Mutating a helical minibinder against an Erythrobacteraceae lipoprotein antigen

The starting design was a 75-residue, three-helix minibinder that lay across several loops and the adjoining strands of a lipoprotein antigen from Erythrobacteraceae. All structures and outcomes described here were computed, not measured in the lab.

The target, possibly one domain of the protein: MNMRFVAPLACAAALLSACSSADEPAEEAAPETPAPVLTNSPTPIAAPDGSPLAPGSWSINESASGASATFGQADTDPLVNITCNRESNGLTLSINTPKLGSQAWVIEAGGTAARLDTMSNGEVVPYQVAAIALDAPVFGGFVQPGGTIEMTGPAGEVIRLPTAPGIRRVFEACA

The starting binder: QISYYLFSISKKILKEVLELIKKGKINEEEIEKLTEKYSEEYYNQHGKEANFNYEEIKEYYKKQILKLIEKYKKQ

This is the structural model for those sequences.
């Protein structure tokens, strides 16, 4: 008979330890960013105030050389382009309009406005092209959901587009 | 071939200018027909809703058509 007696040994091995008990890294807040809307339903026919929107929709394209947002109908030349060239880190905005030489366009979005000085591309399809800089507040308005981008030409031409959160990816490619 | 026609106005204009050159049909009447055709197409797609001036559209396309003819003309 017999039984068993196991004496406990206390060894103070102090090599502890502490790997994960004392440090509390700053907790990163869970991201609450809504997923970007890449493609969409049919483009709204009118702005929230009832003014007519240009027909078409935004398409966002990304590549190793940069990114672009193009607005237009599927079977036409785009009405508006926003292009980032990653090599030059340059952003441009192009407006399909039959104007020669240099023009001035007023862009309104998100409750702010800016003037763009544009120049004809001299091509068969008529684009007026401006270099743009993201420090202008108006471009923040391009990406707010449910808004309107309004572009007014020098003779009172008006182009109204829906905003598109996906345009942010084009801006960020050149940020 | 049908998808070819869906690409852009610029490709259509170039093709028609090259055909006129090839056929020896460059004259004021044919230039005006092309100018009117593509000016009307642009106006219906974009210019009407944006309040673009139709005469400005015509001046632009006529100038571009003449530039294409000069670039590719037979002498």
């Amino acid at each position: 008979m017999n039984m068993r007696f196991v004496a406990p040994l206390a060894c103070a091995a102090a090599l502890l330890s502490a790997c994960s008990s004392a440090d509390e890294p700053a907790e990163e807040a869970a991201p609450e960013t809504p997923a970007p809307v890449l493609t969409n339903s049919p483009t709204p026919i009118a702005a929230p105030d009832g003014s007519p929107l240009a027909p078409g929709s935004w398409s966002i394209n990304e590549s190793a050389s940069g990114a672009s947002a193009t607005f237009g109908q599927a079977d036409t030349d785009p009405l508006v382009n926003i292009t980032c060239n990653r090599e030059s880190n340059g952003l441009t905005l192009s407006i399909n309009t039959p104007k020669l030489g240099s023009q001035a366009w007023v862009i309104e979005a998100g409750g702010t406005a800016a003037r763009l000085d544009t120049m004809s591309n001299g091509e068969v399809v008529p684009y007026q092209v401006a270099a743009i800089a993201l420090d202008a507040p108006v471009f923040g308005g391009f990406v707010q959901p449910g808004g309107t981008i309004e572009m007014t030409g020098p003779a009172g031409e008006v182009i109204r587009l829906p905003t598109a959160p996906g345009i942010r990816r084009v801006f960020e490619a050149c940020a | 071939q049908i998808s070819y026609y869906l690409f852009s106005i610029s490709k259509k204009i170039l093709k028609e200018v090259l055909e006129l050159i090839k056929k020896g049909k460059i004259n004021e009447e044919e230039i005006e027909k092309l100018t009117e055709k593509y000016s009307e197409e642009y106006y219906n797609q974009h210019g009407k809703e944006a309040n673009f001036n139709y005469e400005e559209i015509k001046e632009y396309y006529k100038k571009q058509i003449l530039k294409l003819i000069e670039k590719y003309k037979k002498q």

The binder's Tyr42, Phe52, Ile57 and Tyr60 gathered around target Pro98, while its Ser10, Ile13, Gln64 and Leu68 surrounded target Val124. Binder Glu56 formed a salt bridge with target Lys99, and binder Ala50 paired its backbone with that of target Val158. Each trial started from the best design so far, called the parent.

Trial 1, S8G, was predicted to strengthen binding. In the loop before helix 1, serine had only grazed target Asp77, whereas glycine made a backbone-to-backbone hydrogen bond with target Asp75. Glycine's freedom to bend probably allowed that approach. Binder Lys67 also gained a hydrogen bond to the backbone of target Gly122, though binder Tyr42 stopped leaning on target Asn96. The mutation was kept.

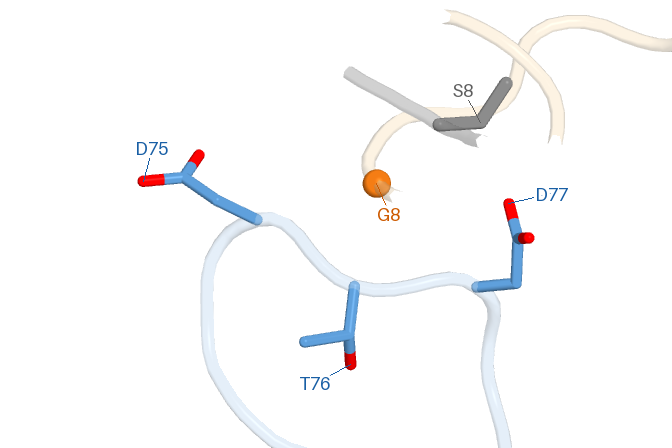
S8G near target Asp75, Thr76 and Asp77, with the old side chain in gray, the new residue in orange and target residues in blue. Each close-up shows one of several predicted models, with close polar atoms joined by dashes; the text counts only contacts that most of the models share.

Trial 2, Q45K in helix 2, was expected to hurt. Glutamine had rested against target Thr76, and the lysine variant could not be placed reliably, leaving no new contacts to interpret. The parent stayed.

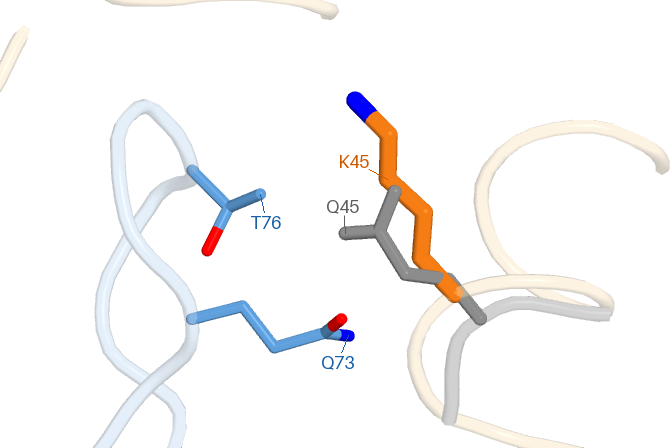
Q45K beside target Gln73 and Thr76.

In trial 3, E56D in helix 3 left predicted binding about the same. The shorter acid kept the salt bridge to target Lys99 and no longer sat near the like charge of target Glu157. Neither that nor new hydrogen bonds from binder Tyr42 and Asn51 brought a net gain, and the parent was retained.

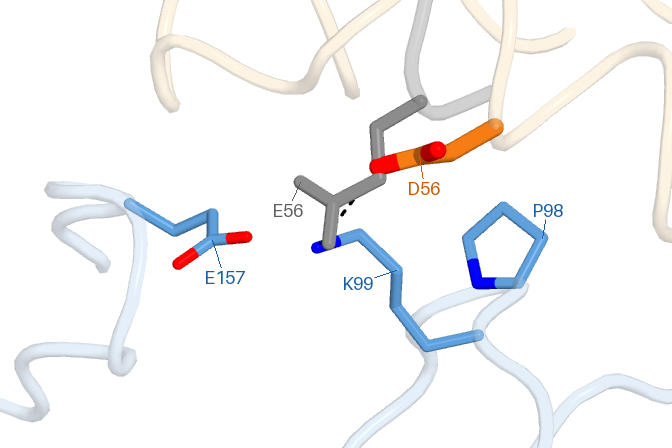
E56D with target Pro98, Lys99 and Glu157.

Trial 4, L68I, was predicted to weaken binding and was dropped. Both side chains reached target Val124 from helix 3, and binder His46 even gained a hydrogen bond, so the contacts did not explain the loss. Isoleucine branches close to the backbone and may have suited the helix less well.

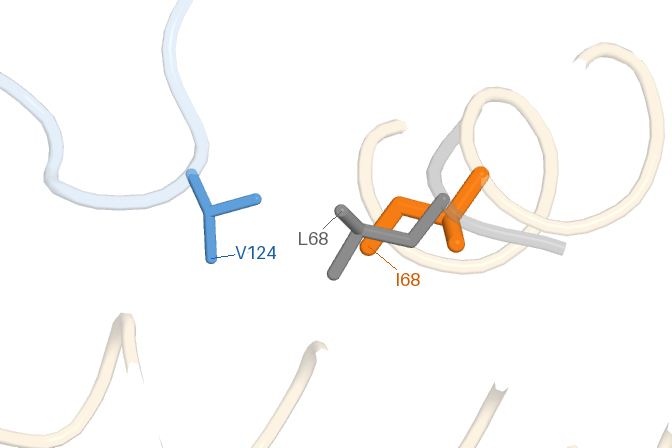
L68I next to target Val124.

Trial 5 introduced I57K, which was expected to hurt badly and was discarded. This helix 3 isoleucine had lain against target Pro98, and with lysine no dependable arrangement emerged. A charge was probably hard to accommodate in the nonpolar cluster around the proline ring.

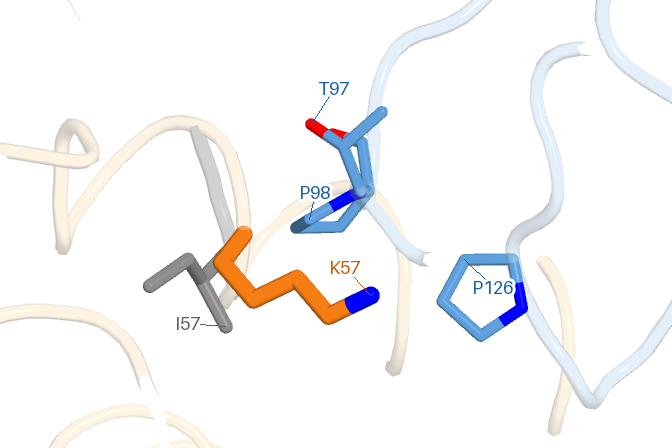
I57K overlaid on the parent's pose, with target Thr97, Pro98 and Pro126.

For S10T in trial 6, the prediction was essentially unchanged, and the parent stood. At this helix 1 position, threonine preserved serine's hydrogen bonds to target Asp77 and its contact with target Val124 and Val125, suggesting that either small hydroxyl residue could serve. Binder Lys67 lost its bond to target Gly122.

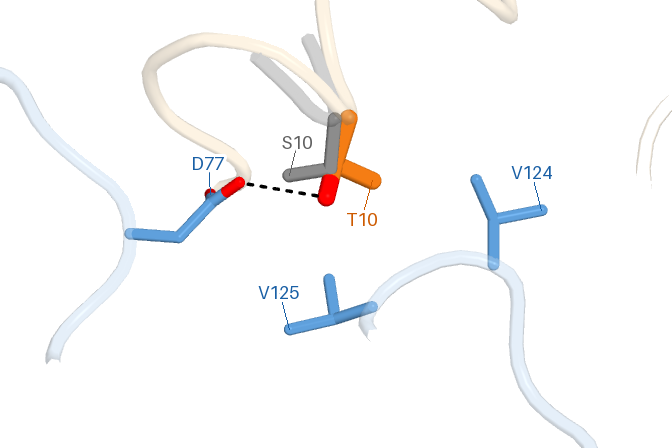
S10T among target Asp77, Val124 and Val125.

Trial 7, E56Y, was predicted to weaken binding and was set aside. The variant had no trustworthy placement. Since aspartate had been tolerated here, the likely cause was losing the negative charge facing target Lys99, although tyrosine's bulk may also have mattered.

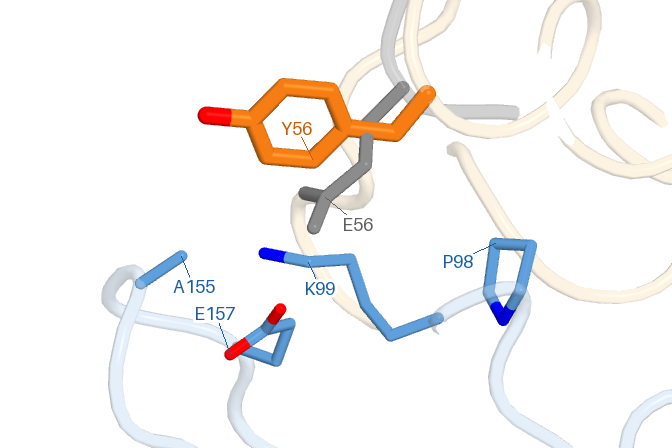
E56Y with target Pro98, Lys99, Ala155 and Glu157.

Y60K, in trial 8, was expected to hurt severely. From helix 3, tyrosine had spread across target Pro98, Lys99, Leu100 and Pro126 and hydrogen-bonded to the backbone of target Glu123. The lysine variant found no convincing fit, plausibly because a thin, charged chain could not replace that broad ring. Tyrosine stayed.

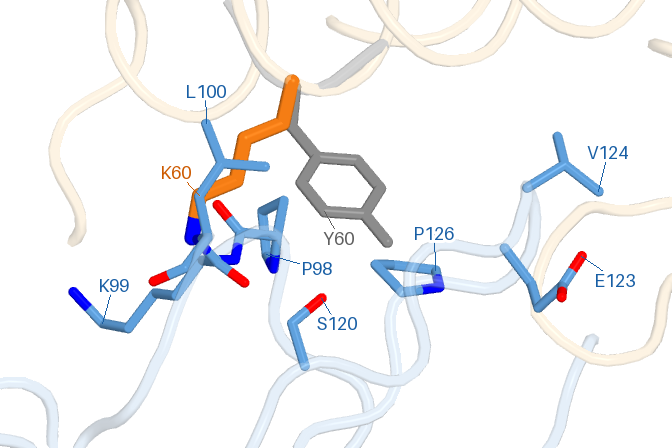
Y60K overlaid on the parent's pose, with target Pro98, Lys99, Leu100, Glu123 and Pro126.

Trial 9, H46Q in the loop after helix 2, was expected to help. Histidine had leaned on target Leu79; glutamine instead hydrogen-bonded to target Asn96, and binder Tyr42 gained a bond to the same residue. An amide can both donate and accept hydrogen bonds, which probably suited this asparagine. The variant became the parent.

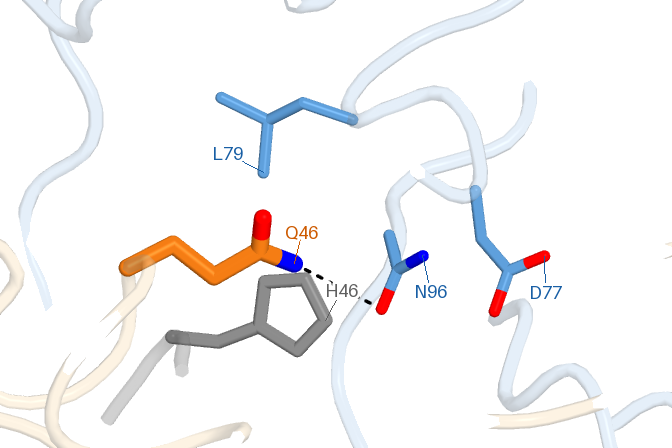
H46Q near target Asp77, Leu79 and Asn96.

Trial 10 applied Q45K to this parent and was predicted to weaken binding. Lysine still touched target Thr76, but neighboring binder Gln46 traded its bond to target Asn96 for one to the backbone of target Asp77. That exchange may have been the cost, and the mutation was dropped.

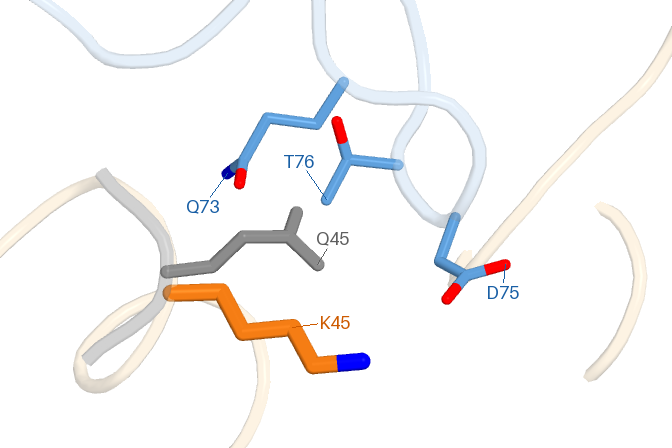
Q45K with target Gln73, Asp75 and Thr76.

In trial 11, L14V in helix 1 was predicted to strengthen binding and was carried forward. Leucine had made no consistent target contact, and valine merely brushed target Val124. Meanwhile, binder Ile2 lost contact with target Thr92, and binder Tyr4 with target Ser94 and Tyr127. These changes did not account for the gain.

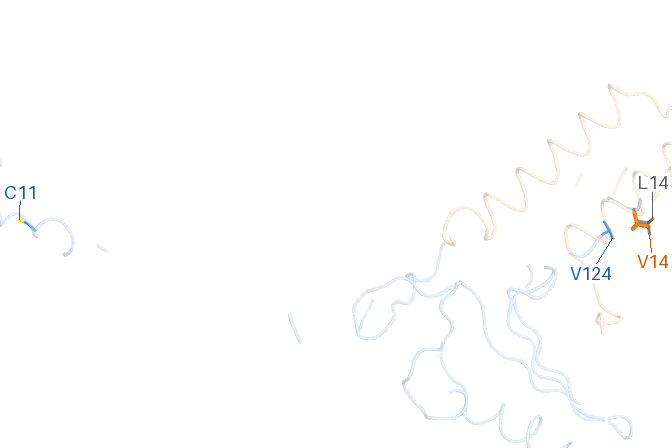
L14V with target Cys11 and Val124.

Trial 12 put Q45K into the Val14 parent, where it was again expected to hurt and was rejected. Lysine did not hold glutamine's contact with target Thr76. Although binder Phe7 gained contact with target Asp77, binder Gln46 once more lost its bond to target Asn96, supporting the idea that lysine disturbed its neighbor.

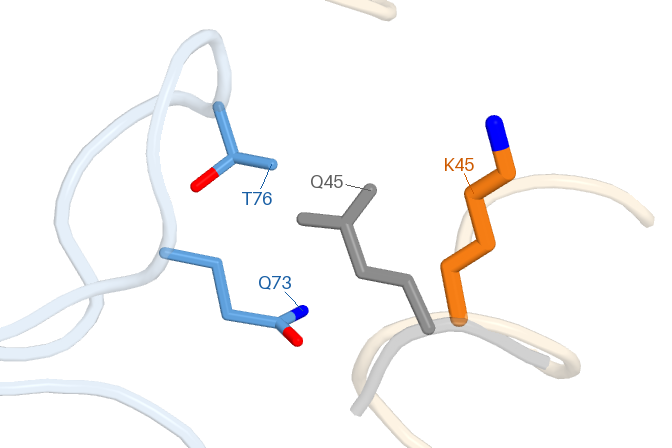
Q45K alongside target Gln73 and Thr76.

Trial 13, S10L, was predicted to weaken binding sharply. Serine had hydrogen-bonded to target Asp77 while tucked against target Val124 and Val125, and the leucine variant could not be positioned with confidence. Given that threonine was tolerated, the site appeared to need a hydroxyl, a small side chain or both. Serine remained.

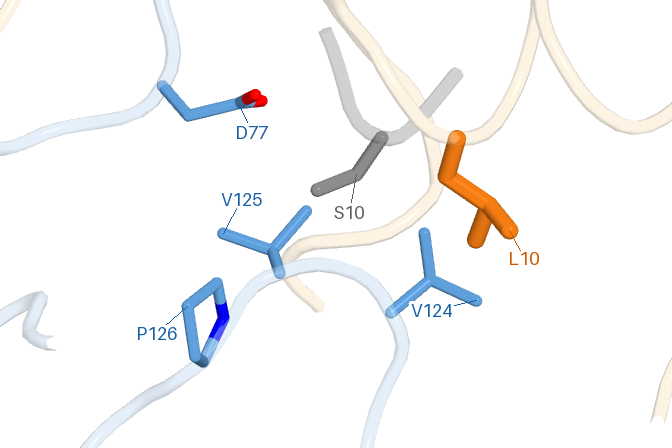
S10L among target Asp77, Val124, Val125 and Pro126.

Trial 14 combined Y5N and E56D, which together were expected to help, and both were kept. In the binder's N-terminal loop, Tyr5 had lacked a steady partner, and asparagine only skimmed target Asp77. Binder Asp56 preserved the salt bridge to target Lys99 while avoiding target Glu157. Reduced repulsion may have contributed, but E56D alone had been neutral in an earlier parent and Y5N was never tried alone, so neither could take the credit.

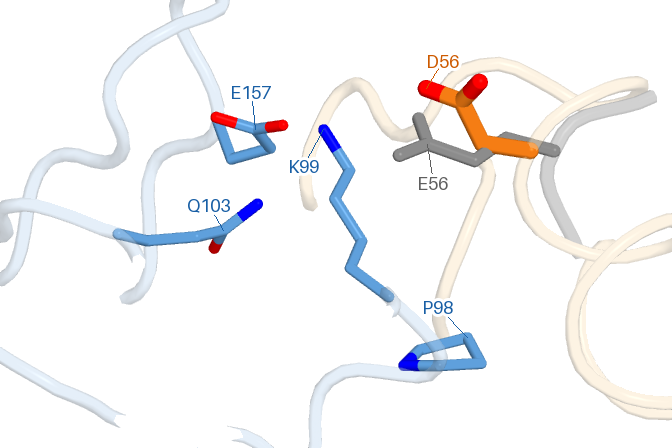
E56D with target Pro98, Lys99, Gln103 and Glu157.

Trial 15 paired A50Y with Q64I and was predicted to weaken binding greatly. In the loop before helix 3, binder Tyr50 kept the backbone bond to target Val158 and added contact with target Ala54, Leu79 and Ile159. In helix 3, binder Ile64 touched target Glu123 and Val124 as glutamine had. However, binder Gly8 lost its bond to target Asp75, and binder Ser10 and Ile13 lost contact with target Val125 and Val124, respectively. The pair may have shifted helix 1, though the blame could not be divided. Neither was kept.

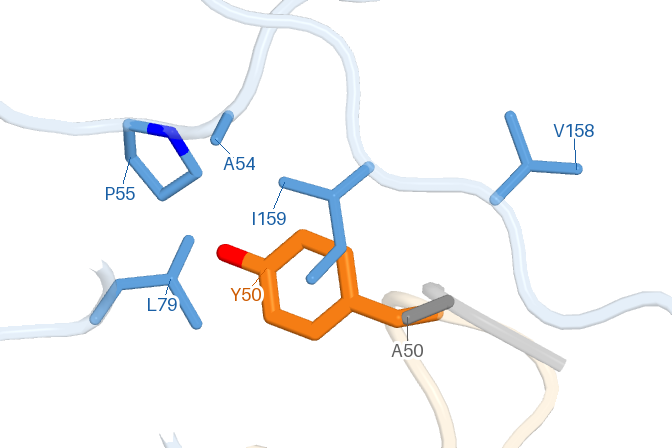
A50Y with target Ala54, Leu79, Val158 and Ile159.

In trial 16, F7N with I9P was expected to hurt a great deal, and both were discarded. Binder Phe7, in the N-terminal loop, had covered target Asp75 and Thr76 and made a backbone hydrogen bond to target Asp77; asparagine held no lasting contact. In helix 1, binder Pro9 only grazed target Asp77, like the isoleucine before it. Binder Gly8 and Ser10 lost their backbone bonds to the target, and binder Tyr42 lost a bond to target Asn96. The missing ring, proline's rigid backbone without an NH, or both could have been responsible.

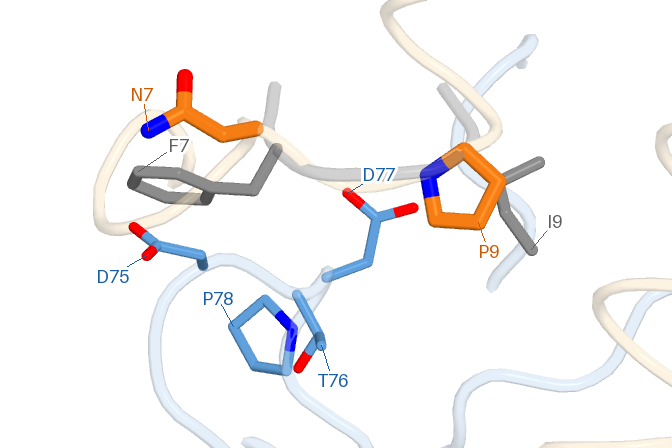
F7N and I9P beside target Asp75, Thr76, Asp77 and Pro78.

The best design overall came from trial 14 and carried Y5N, S8G, L14V, H46Q and E56D. Its interface was modelled with confidence, and it was predicted to bind far better than the starting design.

Its sequence: QISYNLFGISKKIVKEVLELIKKGKINEEEIEKLTEKYSEEYYNQQGKEANFNYEDIKEYYKKQILKLIEKYKKQ

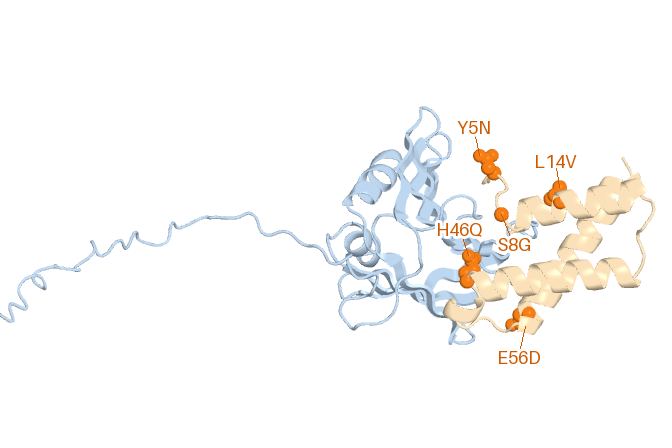
The whole final complex, with the target in pale blue, the binder in pale orange and side chains that differ from the start as orange spheres.

Taken together, the predictions favored a binder that enclosed target Pro98 and Val124. The proline was covered by the binder's aromatic Tyr42, Phe52 and Tyr60 and nonpolar Ile57. The valine was met by binder Ile13, Gln64 and Leu68, with a small hydroxyl residue at binder position 10 linking it to target Asp77. Around these patches, the preferred binder had Phe7 and a flexible Gly8 along the target's Asp75 loop, an amide at 46 for target Asn96, an acid at 56 for target Lys99, and backbone pairing from Ala50 to target Val158.

The binder changes to avoid, by these predictions, were lysine at 45, 57 or 60, leucine at 10, tyrosine at 56, isoleucine at 68, and the pairs A50Y with Q64I and F7N with I9P, both of which disrupted contacts near the start of helix 1.